# A helical minibinder against a Wohlfahrtiimonas transcriptional regulator

The surface this binder covers is mostly helical, with a small hydrophobic patch, a pair of glutamates to one side and a spread of arginines to the other. It belongs to a transcriptional regulator from Wohlfahrtiimonas chitiniclastica, and the sequence may represent just one domain. Every structure and outcome here comes from computational prediction, with nothing measured at the bench.

Target: MDKLIEYINSLSAIDRVNFEEEIKTSINYLRRAKSGNTKLGINICIAIEKATNSAVNCEELRPDIDWSFLRSTAESTLPNRAN

Starting binder, 93 residues: NKLKKELKEAEKKFKDLKEAMKDSKKEIKEYQKEIKKLRKALKKSKDGKEAKEIRKQLRRFIKVLARSLRDFRYFKIEAIKVKKKIKELKKLL

The binder lays two helices across this surface. The first runs past the target's Arg16, Arg31, Lys34 and Ser35. The second covers the target's hydrophobic Ala13, Ile14 and Val17, passes Glu20 and Glu21, and reaches Asn28 and Arg32. Each candidate mutates the binder and is compared with the best design so far.

## The contacts along the second helix

The first candidate, p.Phe75Asp, is expected to help. On the second helix, Phe75 rests against the target's Arg31 and Arg32, whereas the aspartate forms a salt bridge with Arg32. On the first helix, Ala20 gains contact with the target's Arg31, while Asp23 lets go of it and Asp16 loses its salt bridge to the target's Lys34. A carboxylate seems to suit this basic surface better than a ring does, and Asp75 is carried forward.

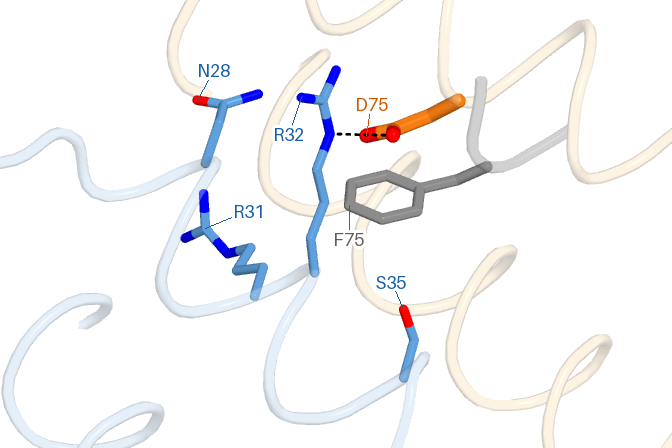
The p.Phe75Asp site with target Asn28, Arg31, Arg32 and Ser35, showing the old side chain in gray, the new one in orange and target residues in blue. The close-ups each come from a single predicted structure, whose polar contacts are dashed; only those that persist from model to model count as bonds in the text.

With p.Phe61Tyr, no real change is expected. Both rings cover the target's Ala13, Ile14 and Val17 from the second helix, and the added hydroxyl finds no new partner. Phe61 stays.

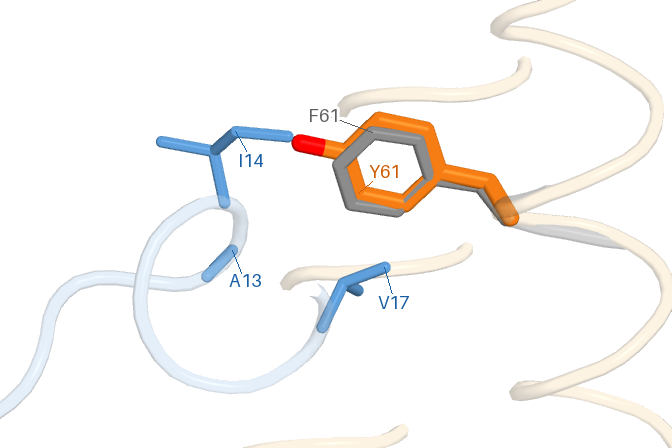
The p.Phe61Tyr mutation beside target Ala13, Ile14 and Val17.

## The charged residues around the hydrophobic patch

Combining p.Glu27Pro with p.Arg67Ala is expected to hurt badly. Glu27, on the first helix, bridges to the target's Arg16 and Arg31, but proline only grazes Arg16 and is also liable to distort a helix. On the second helix, alanine gives up Arg67's salt bridge to the target's Glu20 and its contact with Ser26. The binder's Asp23 and Tyr31 lose their hydrogen bonds as well. With both helices altered, the damage cannot be assigned to either mutation.

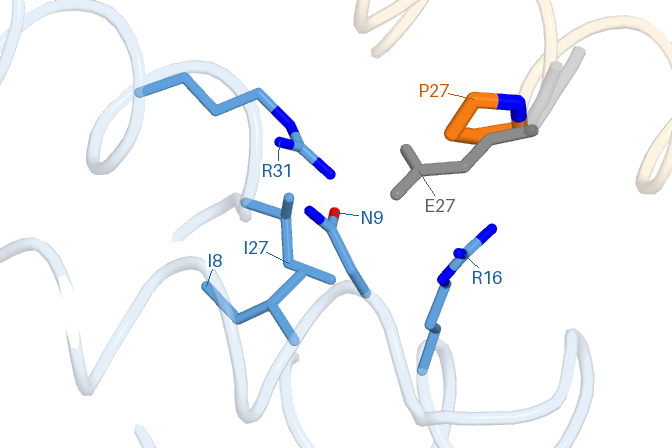
The p.Glu27Pro site with target Ile8, Asn9, Arg16, Ile27 and Arg31.

On its own, p.Arg60Leu is expected to hurt a great deal. Arg60, on the second helix, lies against the target's Val17, hydrogen-bonds to Asn18 and forms a salt bridge with Glu21. Leucine merely brushes Val17 and Glu21. Arginine probably fits because its hydrocarbon stem can cover the edge of the patch while its charged tip serves the polar residues beyond.

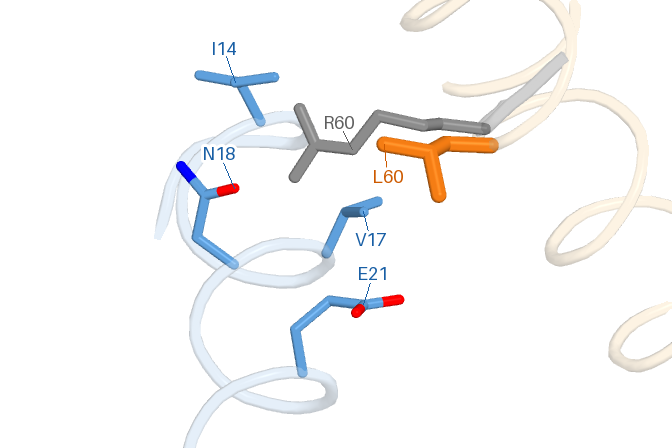
The p.Arg60Leu mutation beside target Ile14, Val17, Asn18 and Glu21.

## The first helix near Lys34 and Arg31

The candidate p.Glu19Ala is expected to make little difference. In the best design so far, Glu19 only skims the target's Lys34, so little is lost when alanine makes no lasting contact. The glutamate is retained.

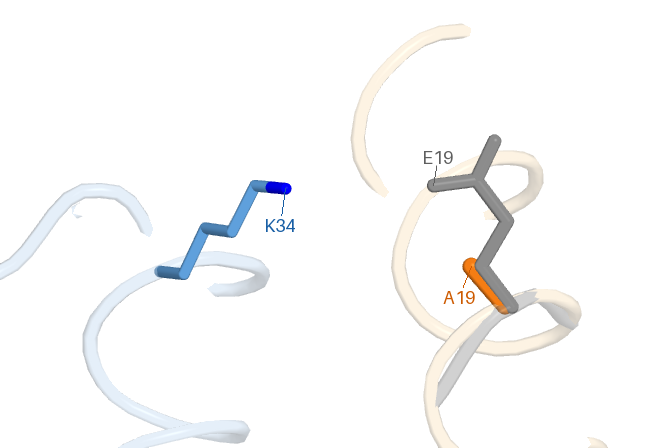
The p.Glu19Ala mutation with target Lys34.

Further along the first helix, p.Ser24Asp is expected to hurt. The serine sits at the fringe of the target's Arg31, and the aspartate makes only a glancing contact with Asn28. The binder's Asp23 gains a salt bridge to Arg31 but loses its hydrogen bond to the target's Asn9, and Glu27 loses its bridge to the target's Arg16. An extra acid here may disturb neighbors that are already well placed.

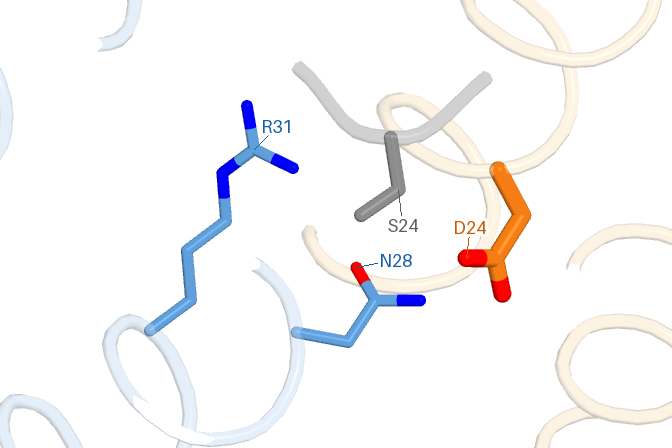
The p.Ser24Asp mutation beside target Asn28 and Arg31.

## The Val17 patch and the Arg16–Arg31 pair

Together, p.Arg60Ala and p.Phe61Met are expected to hurt severely. Alanine loses the polar links to the target's Asn18 and Glu21 and hardly reaches Val17. Methionine keeps contact with Val17 but leaves Ala13 and Ile14, which the ring covers. Either loss could matter, and this candidate does not separate them.

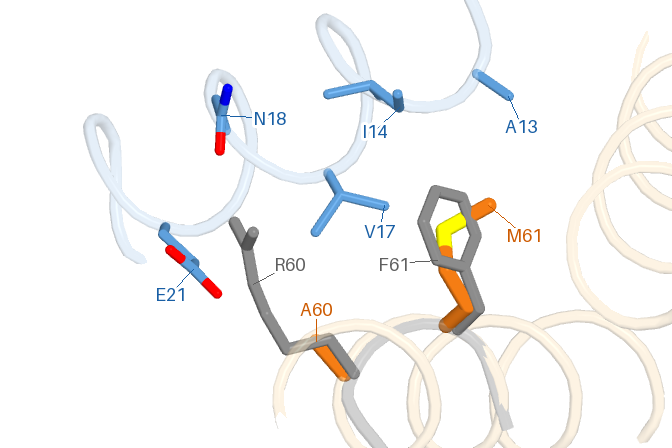
The p.Phe61Met and p.Arg60Ala mutations with target Ala13, Ile14, Val17, Asn18 and Glu21.

The mutation p.Asp23Asn is expected to hurt. On the first helix, Asp23 hydrogen-bonds to the target's Asn9, while the asparagine leans on Arg31 instead. The binder's Ala20 loses its contact with Arg31, and Glu27 loses its salt bridges to both Arg16 and Arg31. The two side chains are nearly the same size, so the aspartate's charge or hydrogen bonding probably helps organize this cluster.

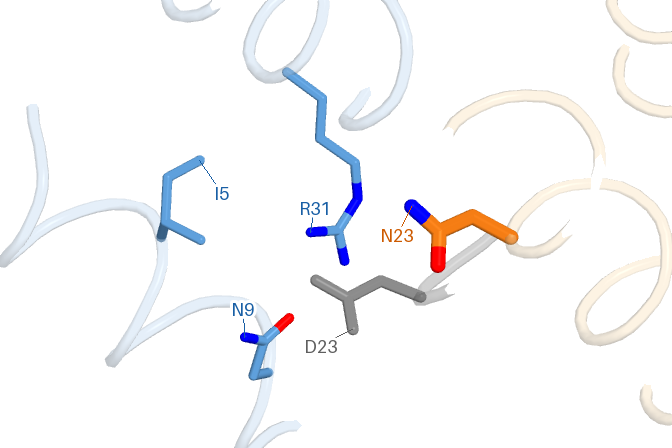
The p.Asp23Asn mutation beside target Ile5, Asn9 and Arg31.

Pairing p.Glu27Lys with p.Arg60Leu is expected to hurt greatly. The prediction cannot place this binder reliably, so there are no new contacts to read. Lysine would put a positive charge where glutamate pairs with the target's Arg16 and Arg31, but Leu60 is already very damaging alone, leaving the lysine's share unknown.

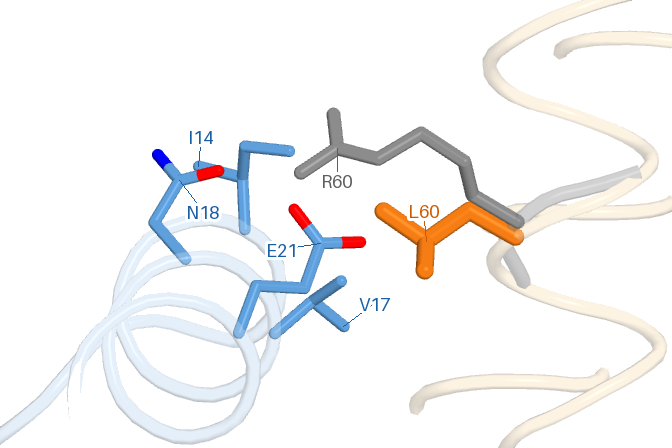
The p.Arg60Leu site, with the variant laid onto the earlier design's pose, beside target Ile14, Val17, Asn18 and Glu21.

As for p.Arg60Val, it is expected to hurt. Valine keeps contact with the target's Val17 but offers nothing to Asn18 or Glu21. The binder's Phe61 slips off Val17 and Tyr31 loses its hydrogen bond to the target's Arg16, though Glu19 and Asp23 gain salt bridges. The setback is smaller than with leucine, but every replacement at position 60 lacks arginine's polar tip, which is the likely common cost.

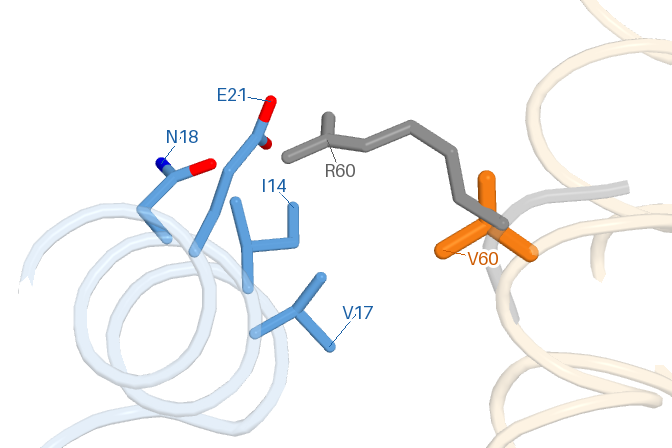
The p.Arg60Val mutation beside target Ile14, Val17, Asn18 and Glu21.

## The basic face around Asn28 and Arg31

The candidate p.Ser68Lys is expected to hurt. Ser68, on the second helix, has no stable partner, and lysine brings a positive charge close to the target's Arg31. The binder's Ala20 loses contact with that arginine while Asp23 pairs with it. Repulsion between like charges is the plausible explanation.

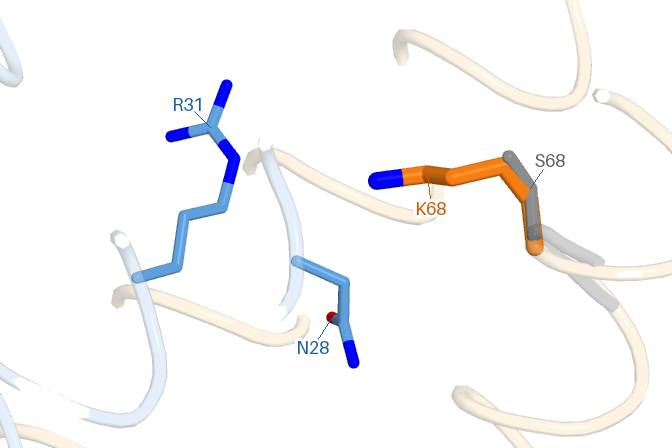
The p.Ser68Lys mutation beside target Asn28 and Arg31.

Shortening the acid at position 27 with p.Glu27Asp is expected to help. Aspartate keeps the contact with the target's Arg16 and the salt bridges to Arg16 and Arg31, and the binder's Asp23 now also lies against Arg31. A less flexible side chain may hold the same network more neatly, though the contacts say little about why. Asp27 joins Asp75 in the best design so far.

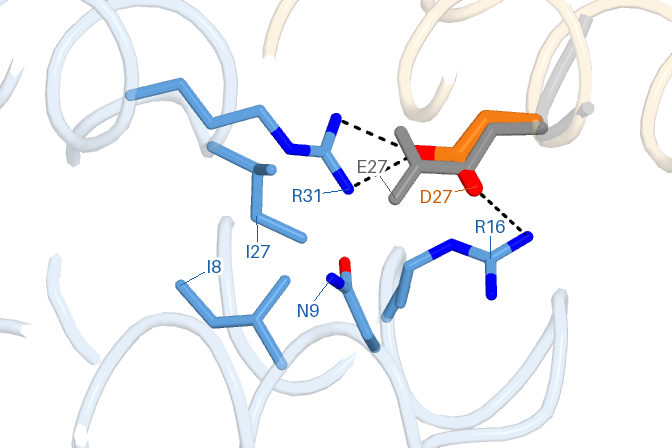
The p.Glu27Asp mutation with target Ile8, Asn9, Arg16, Ile27 and Arg31.

When p.Ala20Trp accompanies p.Asp27Gly, the pair is expected to hurt. On the first helix, tryptophan extends Ala20's contact with the target's Arg31 to Arg32 and Ser35, but glycine abandons the salt bridges at position 27. The binder shifts: Asp23 takes over the target's Arg16 and Arg31 and leaves Asn9, while Glu30 loses its bridge to Arg16. The missing acid, glycine's weak helix propensity and the bulky ring could all contribute.

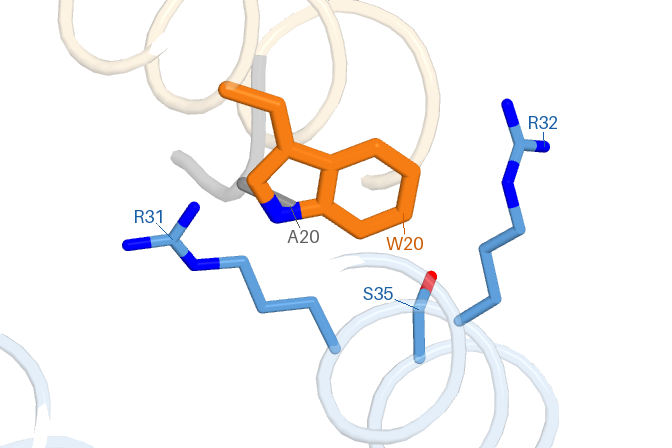
The p.Ala20Trp site with target Arg31, Arg32 and Ser35.

The combination of p.Ser68Asp and p.Tyr74Trp is expected to help. On the second helix, aspartate turns Ser68's marginal contact with the target's Asn28 into a hydrogen bond, while tryptophan, like tyrosine, only skims Arg32. The binder's Tyr31 also gains contact with the target's Val17. An acid at position 68 makes sense given the result with lysine, but neither mutation is tested alone, so the credit belongs to the pair. Both are carried forward.

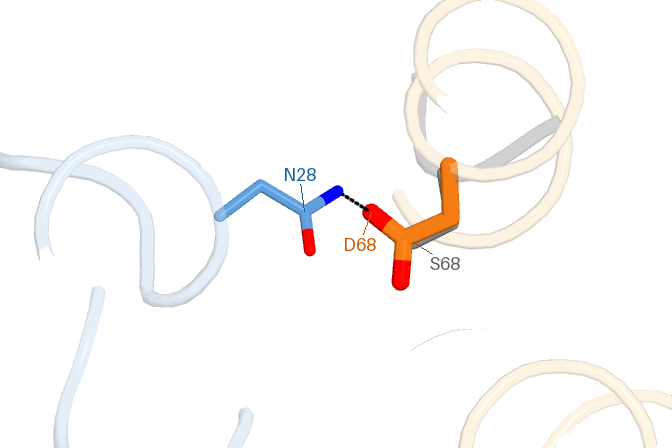
The p.Ser68Asp site with target Asn28.

## The rim at Lys34 and Ser35

Little change is expected from p.Asp16Phe. Asp16, on the first helix, touches the target's Ser35, and the ring reaches Lys34 as well. Covering more of this polar rim apparently adds little, and the aspartate stays.

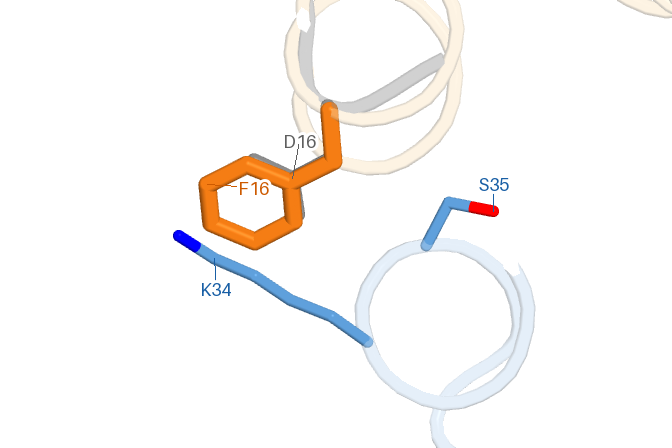
The p.Asp16Phe mutation beside target Lys34 and Ser35.

For p.Ala20Asn, the expected effect is about neutral. Asparagine keeps alanine's contact with the target's Arg31 and adds hydrogen bonds to that residue's backbone and to Ser35, while the binder's Asp71 gains contact with the target's Arg32. The new bonds may only replace those otherwise made with water. Ala20 is kept.

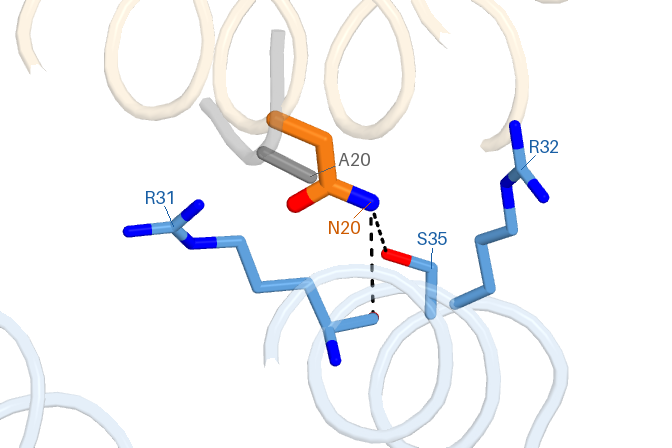
The p.Ala20Asn mutation beside target Arg31, Arg32 and Ser35.

## The charge pairs at Glu20, Lys34 and Arg16

The mutation p.Arg67Gln is expected to hurt. Arg67 forms a salt bridge with the target's Glu20 and lies against Ser26, and the shorter, neutral glutamine scarcely reaches either. The binder's Asp71 gains contact with the target's Arg32, apparently without making up the loss. Both charge and reach seem to matter here.

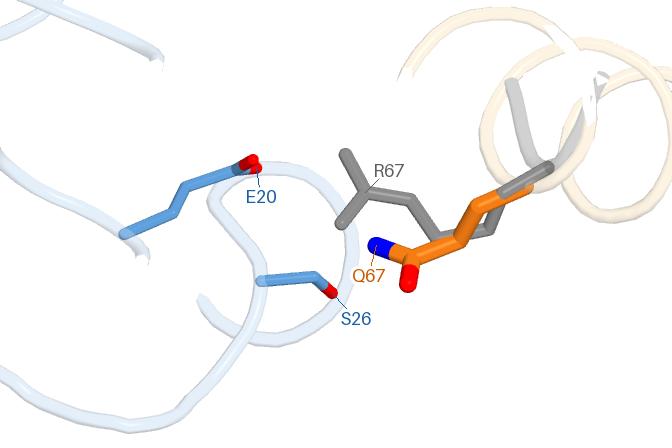
The p.Arg67Gln mutation beside target Glu20 and Ser26.

On the first helix, p.Glu19Gln is expected to leave things much as they are. Neither side chain holds a contact with the target, which agrees with the indifference to alanine here. Glu19 remains.

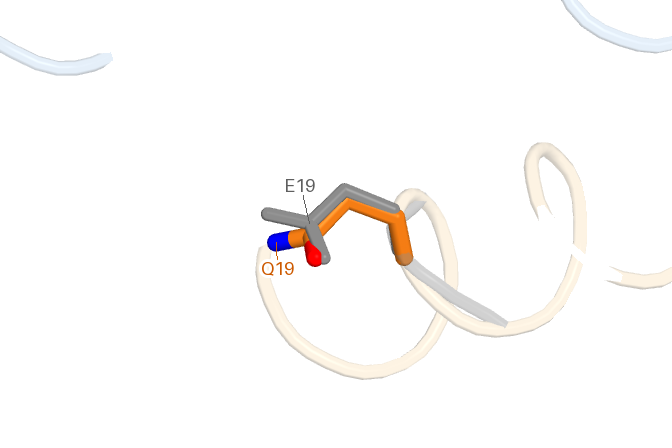
The p.Glu19Gln mutation, with no target residue close enough to be drawn.

With p.Glu30Asp, no appreciable change is expected. Either acid bridges from the first helix to the target's Arg16. The binder's Glu34 gains contact with the target's Ala13, but its Lys26 comes close to the like-charged Arg16, and these effects may cancel. Glu30 is retained.

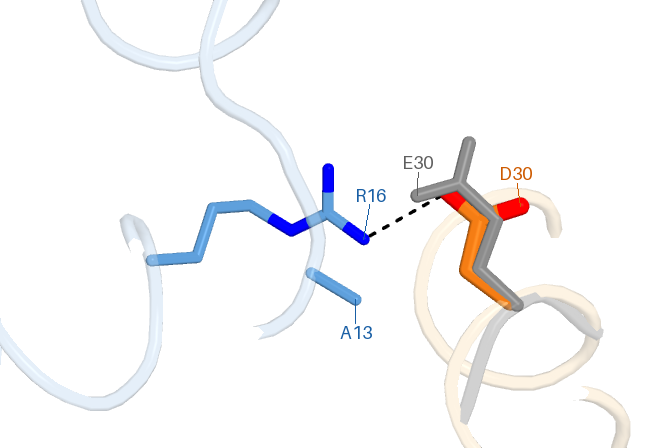
The p.Glu30Asp mutation beside target Ala13 and Arg16.

## What this target wants from a binder

The best design overall carries p.Glu27Asp, p.Ser68Asp, p.Tyr74Trp and p.Phe75Asp. It is expected to do far better than the starting binder, and its interface is predicted with confidence.

Final binder: NKLKKELKEAEKKFKDLKEAMKDSKKDIKEYQKEIKKLRKALKKSKDGKEAKEIRKQLRRFIKVLARDLRDFRWDKIEAIKVKKKIKELKKLL

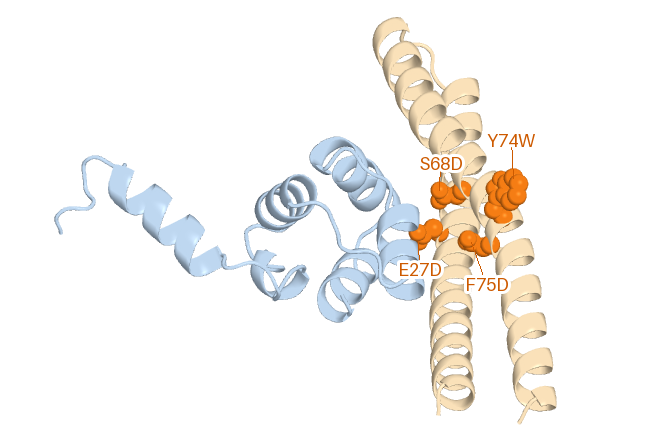
The whole final complex, with the target in pale blue, the binder in pale orange and side chains that differ from the start as orange spheres.

The predictions favor a compact hydrophobic center with matched charges on either side. The binder's Tyr31, Phe61 and Val64 cover the target's Ala13, Ile14 and Val17, and either phenylalanine or tyrosine serves at position 61. Beside them, the predictions favor arginines at binder positions 60 and 67, long enough to lie along the surface and reach the target's Glu21 and Glu20.

Over the basic face, they favor well-placed acids. The binder's Asp27 bridges the target's Arg16 and Arg31, Asp23 bonds to Asn9, either acid at position 30 pairs with Arg16, and Asp75 pairs with Arg32. The binder's Asp68 and Asp71 hydrogen-bond to the target's Asn28, although the expected benefit of Asp68 is known only alongside Trp74.

The predictions argue against replacing either binder arginine with a neutral residue, neutralizing Asp23, putting lysine at position 68 or adding an acid at position 24. Every candidate lacking an acid at position 27 also fares worse, though each carries a second mutation. Binder positions 16, 19 and 20 tolerate the single substitutions tried, and extra contacts along that rim bring no predicted gain.